Shaping a minibinder against HypA

An exposed β-strand edge beside a helix poses a double chemical problem: the strand's backbone needs hydrogen-bond partners, while the side chains between strand and helix need a complementary surface. The hydrogenase maturation factor HypA from Actinomycetota offers such a site, approached here by a 63-residue minibinder.

The target sequence is: MHELAVTESIASICLKHAEQNGAHRIVRVNIKLGEMAGIVDHYVSFYWDMVTKDTVAEGAQLNFIKIPIRAFCPHCNKEFAVKEFDLICPECCKGDGELVSGREFLVESIEIE

The starting binder is: NPRRRIHITLQVDLQDDGSIEITEYTVTRDEDGNLKEETKVRLFKDGELTLLYERTIIYPSSQ

The predicted pose of the binder on its target:
């Protein structure tokens, strides 16, 4: 399952940063997550506690900031909000929308003590 | 013990083979006041995290 591997990899890097900064706890991890990223946030939270057991990252709050799906219509030269994963432009009604956002998985910051 | 925020940017990209590419981007100031921009690209595959690429750019302090 992708969520376990993602959780293992981001936890490893977050722990390196915590150690480099002399932290004894990671309190919060701030994550931007796109609606089309293919990652389920509550599975990442579930695996976090297993993967980080007995580390300074155990029990950290995973703060997910959801990023909506937006696309660009090359015919109308405008961005539009994607509904129901449908890349049809609401103005010209053509399905030529090009994805601009919604695939993100981005750890933005950690908060430490 | 005040809470501190450490700004990192870890872009996670799922690969078709099930591996995970992670691009880490950081900007810090060194002890001389220079701006240090670092990019690290890692691959997580078969339970291992391997560094693939690393770049550092230093912007000297003008003052």
């Amino acid at each position: 399952m992708h969520e376990l591997a993602v959780t293992e990899s981001i936890a490893s890097i977050c722990l390196k940063h915590a150690e480099q900064n002399g932290a004894h706890r990671i309190v919060r991890v701030n994550i931007k997550l796109g609606e089309m990223a293919g990652i389920v946030d509550h599975y990442v939270s579930f695996y976090w506690d297993m993967v980080t057991k007995d580390t300074v990252a155990e029990g950290a709050q995973l703060n997910f900031i959801k990023i909506p799906i937006r696309a660009f219509c090359p015919h109308c030269n405008k961005e539009f909000a994607v509904k129901e994963f449908d890349l049809i432009c609401p103005e010209c009604c053509k399905g030529d929308g090009e994805l601009v956002s919604g695939r993100e998985f981005l750890v933005e910051s950690i908060e430490i003590e | 013990n005040p809470r501190r925020r450490i700004h990192i940017t870890l872009q996670v990209d799922l690969q078709d083979d099930g591996s995970i590419e992670i691009t880490e981007y950081t900007v810090t100031r060194d002890e001389d006041g220079n701006l240090k921009e670092e990019t690290k690209v890692r691959l997580f595959k078969d339970g291992e995290l391997t560094l693939l690429y690393e770049r550092t750019i230093i912007y000297p302090s003008s003052q």

All structures and binding outcomes described here are computed, and none has been measured.

The binder's first strand pairs with the target strand running from F105 to I112. Its other strands cover the target helix from H2 to N21. Below, target residues are always labelled as such, and all others belong to the binder. Each variant is built on the current lead, initially the starting design.

The first variant combines R3G, L10M and L14V. R3 forms a salt bridge with target E111, L10 rests on target I13 and V107, and L14 touches target H2 and I39. The modelled interface deteriorates. M10 keeps leucine's partners, but G3 loses the salt bridge and V14 no longer reaches target I39. Either loss could contribute.

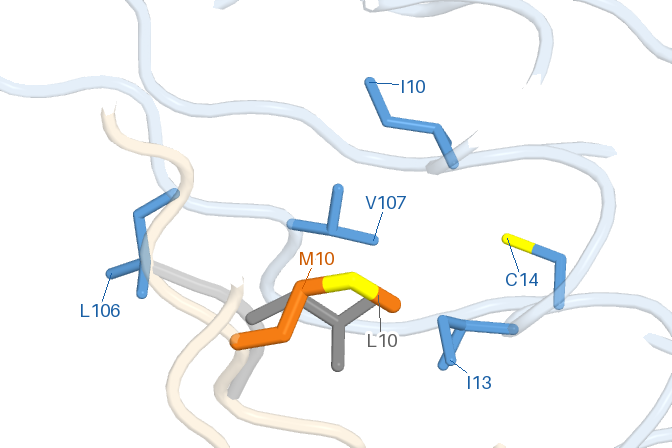
L10M beside target I10, I13 and V107, with the old side chain gray, the new one orange and target residues blue. In every panel, a dashed line is a polar contact in that particular model; the description keeps to bonds found in a majority of the models.

Next come R4L, Q11V and V12L. R4 hydrogen-bonds to the backbone of target N21, Q11 grazes the target strand, and V12 contacts target V6 and F105. These mutations make the modelled interface deteriorate. L12 trades target V6 for target I10, while L4 keeps its strand pairing but loses the bond to target N21, a plausible cost of removing a polar side chain.

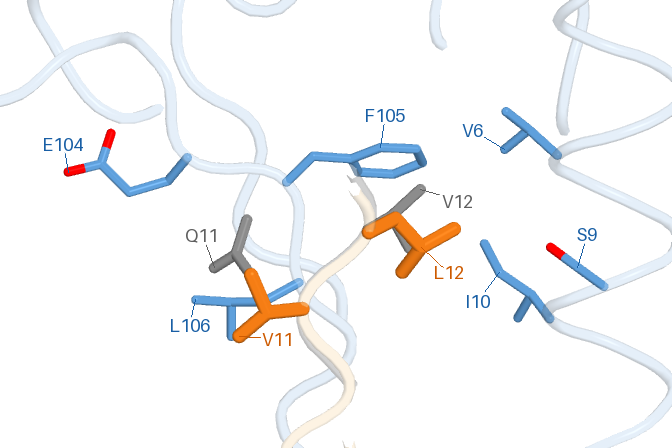
V12L and Q11V near target V6, I10, F105 and L106.

N1G, L14I and I20L alter residues that touch target H24, target H2 and I39, and target A5 and V6, respectively. The modelled interface improves, and this variant becomes the current lead. G1 makes little contact, while I14 and L20 keep the same partners. The isomers may fit more comfortably, but the contacts do not explain the gain.

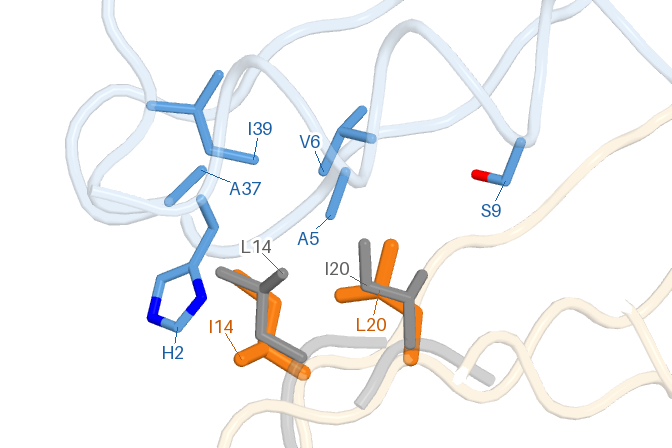
I20L and L14I with target H2, A5, V6 and I39.

I8F and L10F put aromatic rings where I8 meets target H17 and V107 and where L10 meets target I10, I13 and V107. The modelled interface deteriorates sharply. Both rings touch more target residues, yet position 8 loses its backbone bond to target E108, I14 leaves target H2, and L20 leaves target V6. Together the rings probably crowd the space between helix and strand, so more contact need not mean a better fit.

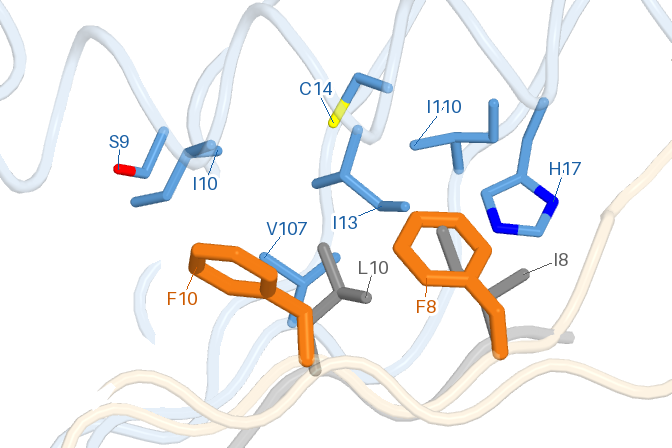
L10F and I8F among target I10, I13, C14, H17 and V107.

R5L and F44H follow. R5 bonds to target S109 and E111, and F44 lies across target A5, E8 and S9. The modelled interface is essentially unchanged, so the current lead stays. L5 still touches both partners without the polar bonds, and H44 keeps target A5 while hydrogen-bonding to target E8. Both changes may be tolerated, or their effects may cancel.

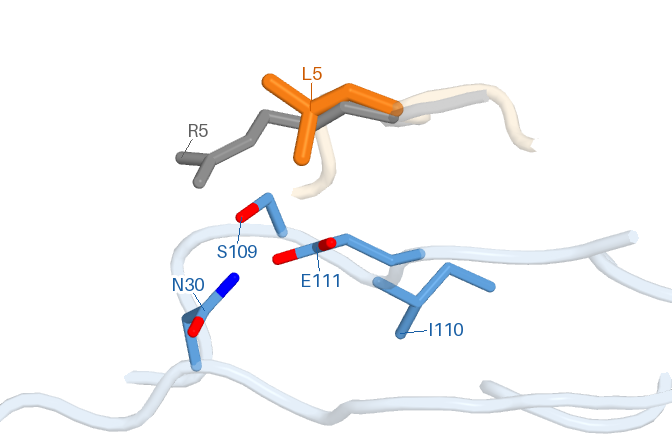
R5L beside target S109 and E111.

Another variant carries R3A, R4G and L20M. The arginines bond to target E111 and N21, and L20 covers target A5 and V6. Here the modelled interface deteriorates. M20 retains its partners, but both of those arginine bonds disappear. Their loss, perhaps with added flexibility from glycine, may loosen this end of the strand.

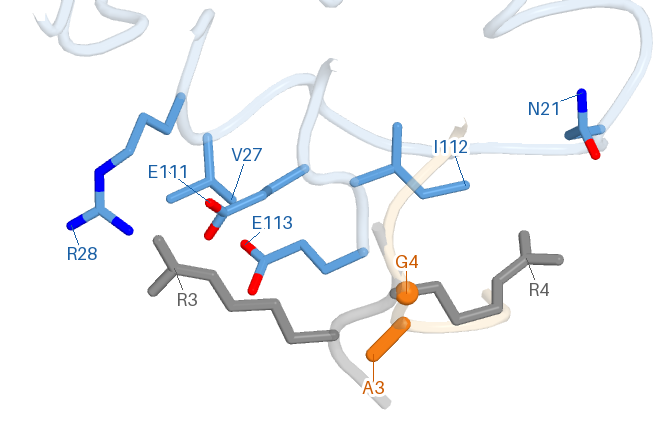
R3A and R4G near target N21, V27, E111 and I112.

P2V, L10M and F44M change a proline that skims target I112 and E113, the leucine against target I10, I13 and V107, and the ring over target A5, E8 and S9. A large deterioration of the modelled interface follows. V2 and M10 keep their neighbours, whereas M44 hardly reaches the helix. Losing the ring's flat surface is a likely cost, although L10M may share the blame.

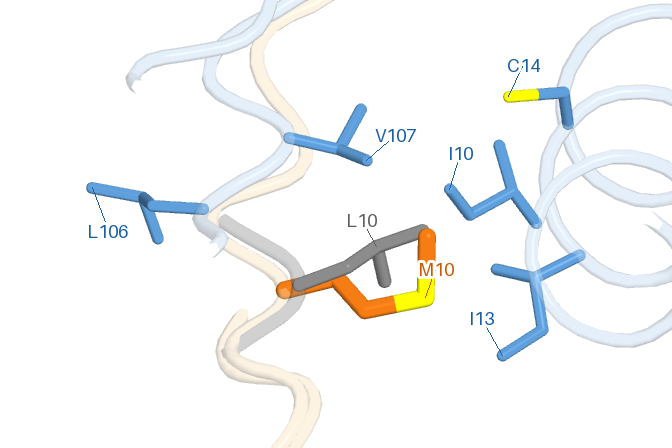
L10M with target I10, I13 and V107.

I8L, E24A and R42Y come together. I8 touches target H17 and V107, E24 hydrogen-bonds to target H17, and R42 leans on target I13. The modelled interface holds steady, and the mutations are not kept. L8 now meets target C14 and H17, Y42 stays on target I13, and A24 gives up the hydrogen bond, which therefore seems dispensable in this setting.

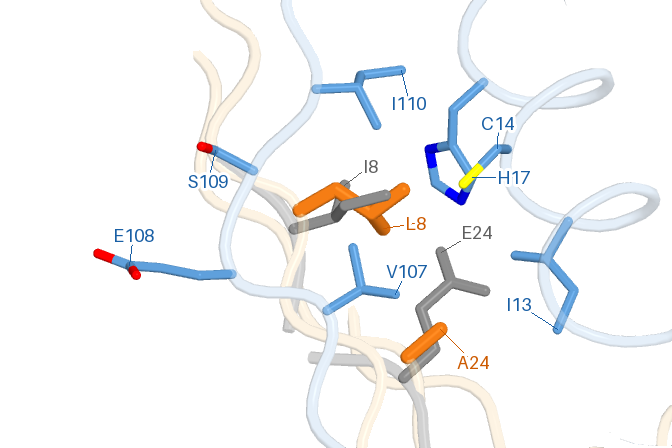
I8L and E24A around target I13, C14 and H17.

In the variant with I6L and L43H, the original I6 sits against target N21, I110 and I112, while L43 has no lasting target contact. The modelled interface improves, and both mutations enter the current lead. L6 keeps the same partners and its backbone bond, H43 stays off the target, and I8 shifts from target V107 to target I110. Moving the side-chain branch at position 6 may ease local packing, though an indirect effect of H43 cannot be excluded.

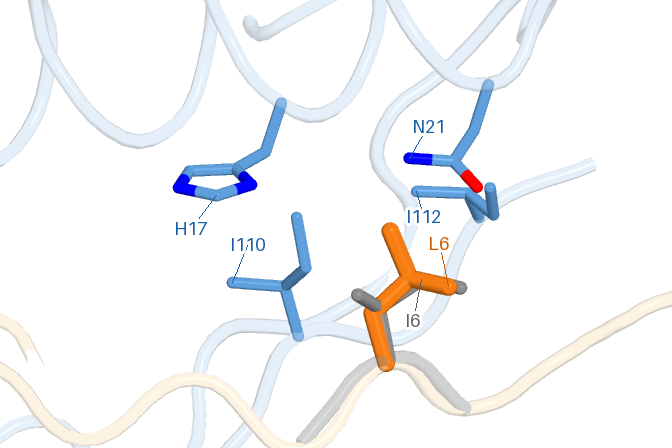
I6L among target H17, N21, I110 and I112.

L10I and L51E replace the leucine on target I10, I13 and V107 and a leucine without steady target contact. With this pair, the modelled interface deteriorates. The binder's new I10 keeps those partners, but I22 loses target S9 and I13. Branching next to the backbone may disturb the neighbouring strand, although the new charge at position 51 could also matter.

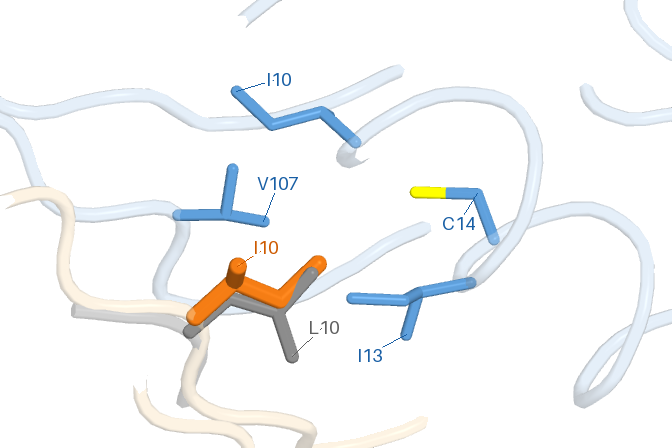
L10I beside target I10, I13, C14 and V107.

I8L is then paired with L10I. In the current lead, I8 touches target H17 and I110, and L10 spans target I10, I13 and V107. The modelled interface deteriorates. L8 adds target V107 and a backbone bond to target E108, but position 10 loses target I10, and I22 again slips off the helix. That recurrence points toward L10I.

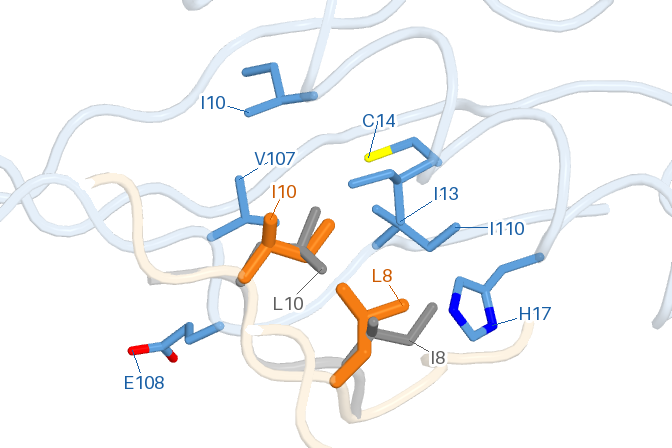
L10I and I8L with target I10, I13, H17, V107 and E108.

I8H and F44S introduce polar side chains where I8 contacts target H17 and I110 and where F44 covers target A5, E8 and S9. The deterioration of the modelled interface is severe. H8 lies against target I13, C14 and H17, while S44 offers only a hydrogen bond to target S9. Burying a polar ring and uncovering the helix are both plausible penalties.

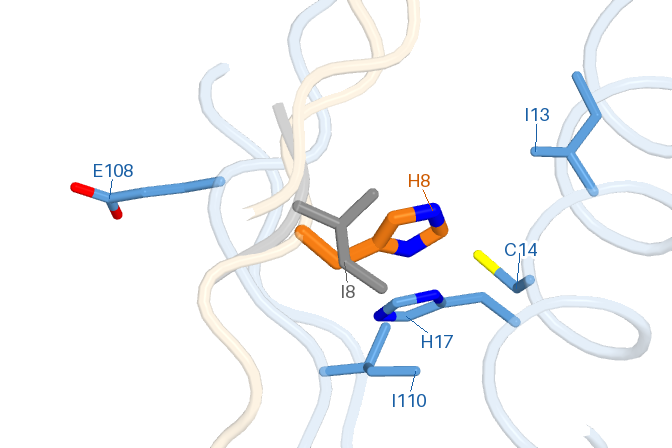
I8H near target I13, C14 and H17.

I8L and L10I are now joined by T26S. I8 meets target H17 and I110, L10 meets target I10, I13 and V107, and T26 only brushes target H17. The modelled interface deteriorates. S26 remains as marginal as threonine, while I22 and L49 both lose target I13, consistent with isoleucine at position 10 unsettling the helix contacts.

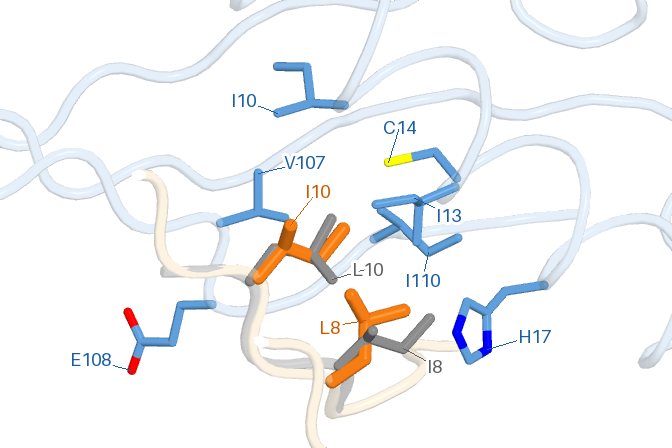
L10I and I8L among target I10, I13, H17 and I110.

L6D, I8M and L20R replace the side chains on target N21, I110 and I112, on target H17 and I110, and on target A5 and V6, respectively. The modelled interface deteriorates greatly. D6 hydrogen-bonds to target H17, R20 forms a salt bridge with target E8, and M8 retains its predecessor's partners. However, position 6 no longer packs against target I110 and I112, and position 20 leaves target V6. The new polar bonds probably cannot repay the lost hydrophobic contact and the cost of stripping water from charges.

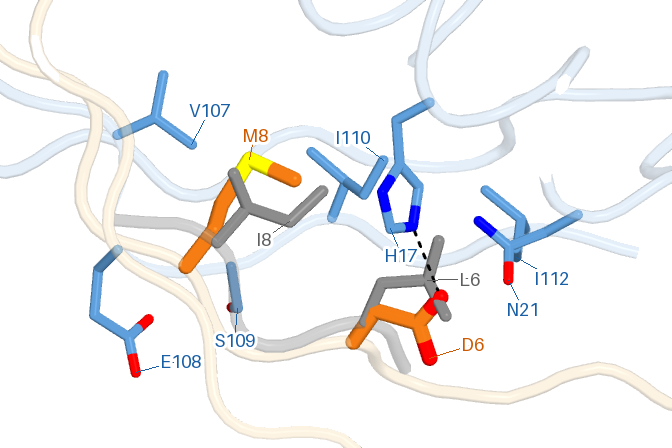
L6D and I8M near target H17, N21, I110 and I112.

T28S accompanies I8L and L10I in a further variant. T28 has no stable target contact, I8 rests on target H17 and I110, and L10 on target I10, I13 and V107. The result is a deterioration of the modelled interface. S28 stays clear of the target, position 10 loses target I10, and I22 loses target I13, again suggesting a shape mismatch at position 10.

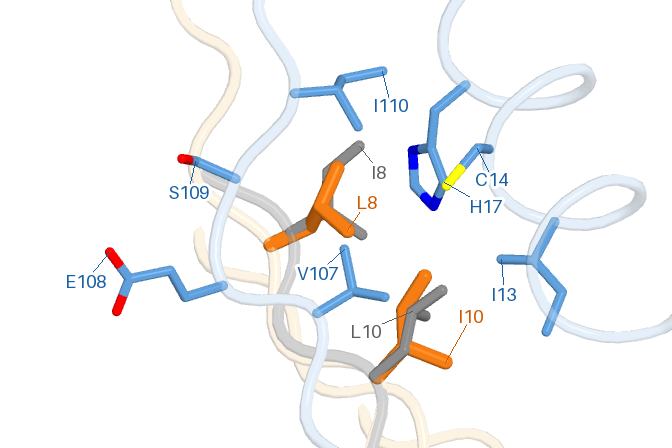
L10I and I8L beside target I13, H17, V107 and I110.

H7D, I8L and R42Y change a histidine that grazes target E108 and S109, the isoleucine on target H17 and I110, and the arginine on target I13. The modelled interface stays about level, and the current lead is retained. D7 remains peripheral, L8 touches target H17 and pairs with the backbone of target E108, and Y42 keeps target I13. Since I8L appears tolerated here, L10I is the likelier liability in the variants containing both.

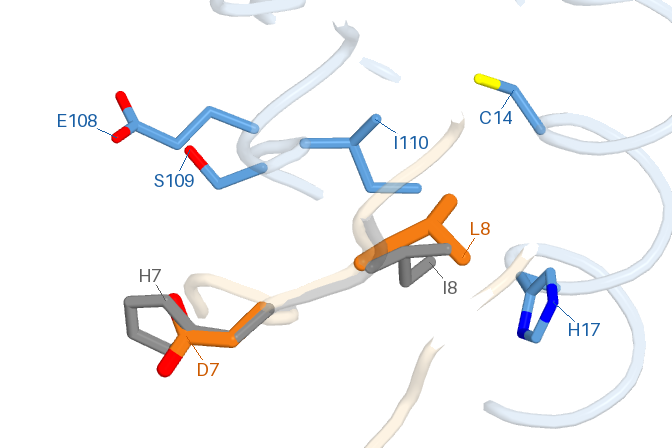
I8L and H7D with target H17, E108 and S109.

The best design overall carries N1G, I6L, L14I, I20L and L43H, and its modelled interface is greatly improved over the start and confidently predicted. Its sequence is: GPRRRLHITLQVDIQDDGSLEITEYTVTRDEDGNLKEETKVRHFKDGELTLLYERTIIYPSSQ

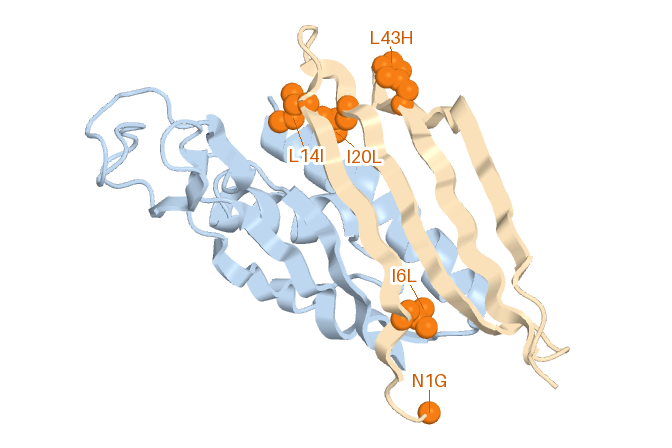
The final complex, with the target pale blue, the binder pale orange and side chains that differ from the start as orange spheres.

The predictions favor a binder whose backbone at positions 4, 6, 10 and 12 pairs with target I112, I110, V107 and F105, with medium-sized aliphatic side chains between strand and helix. That means leucine at 6 and 10, isoleucine or leucine at 8, and valine at 12. Along the helix, they favor hydrophobic cover from I14, L20 and I22, and a ring at 44. R3 and R4 appear worth keeping for their bonds to target E111 and N21, whereas positions 5, 7, 24 and 42 seem more permissive.

Because the mutations come in groups, the warnings are inferences. The predictions disfavor isoleucine or methionine at 10, paired aromatics at 8 and 10, charges at 6 and 20, and loss of the ring at 44, even when the replacement brings new contacts or hydrogen bonds.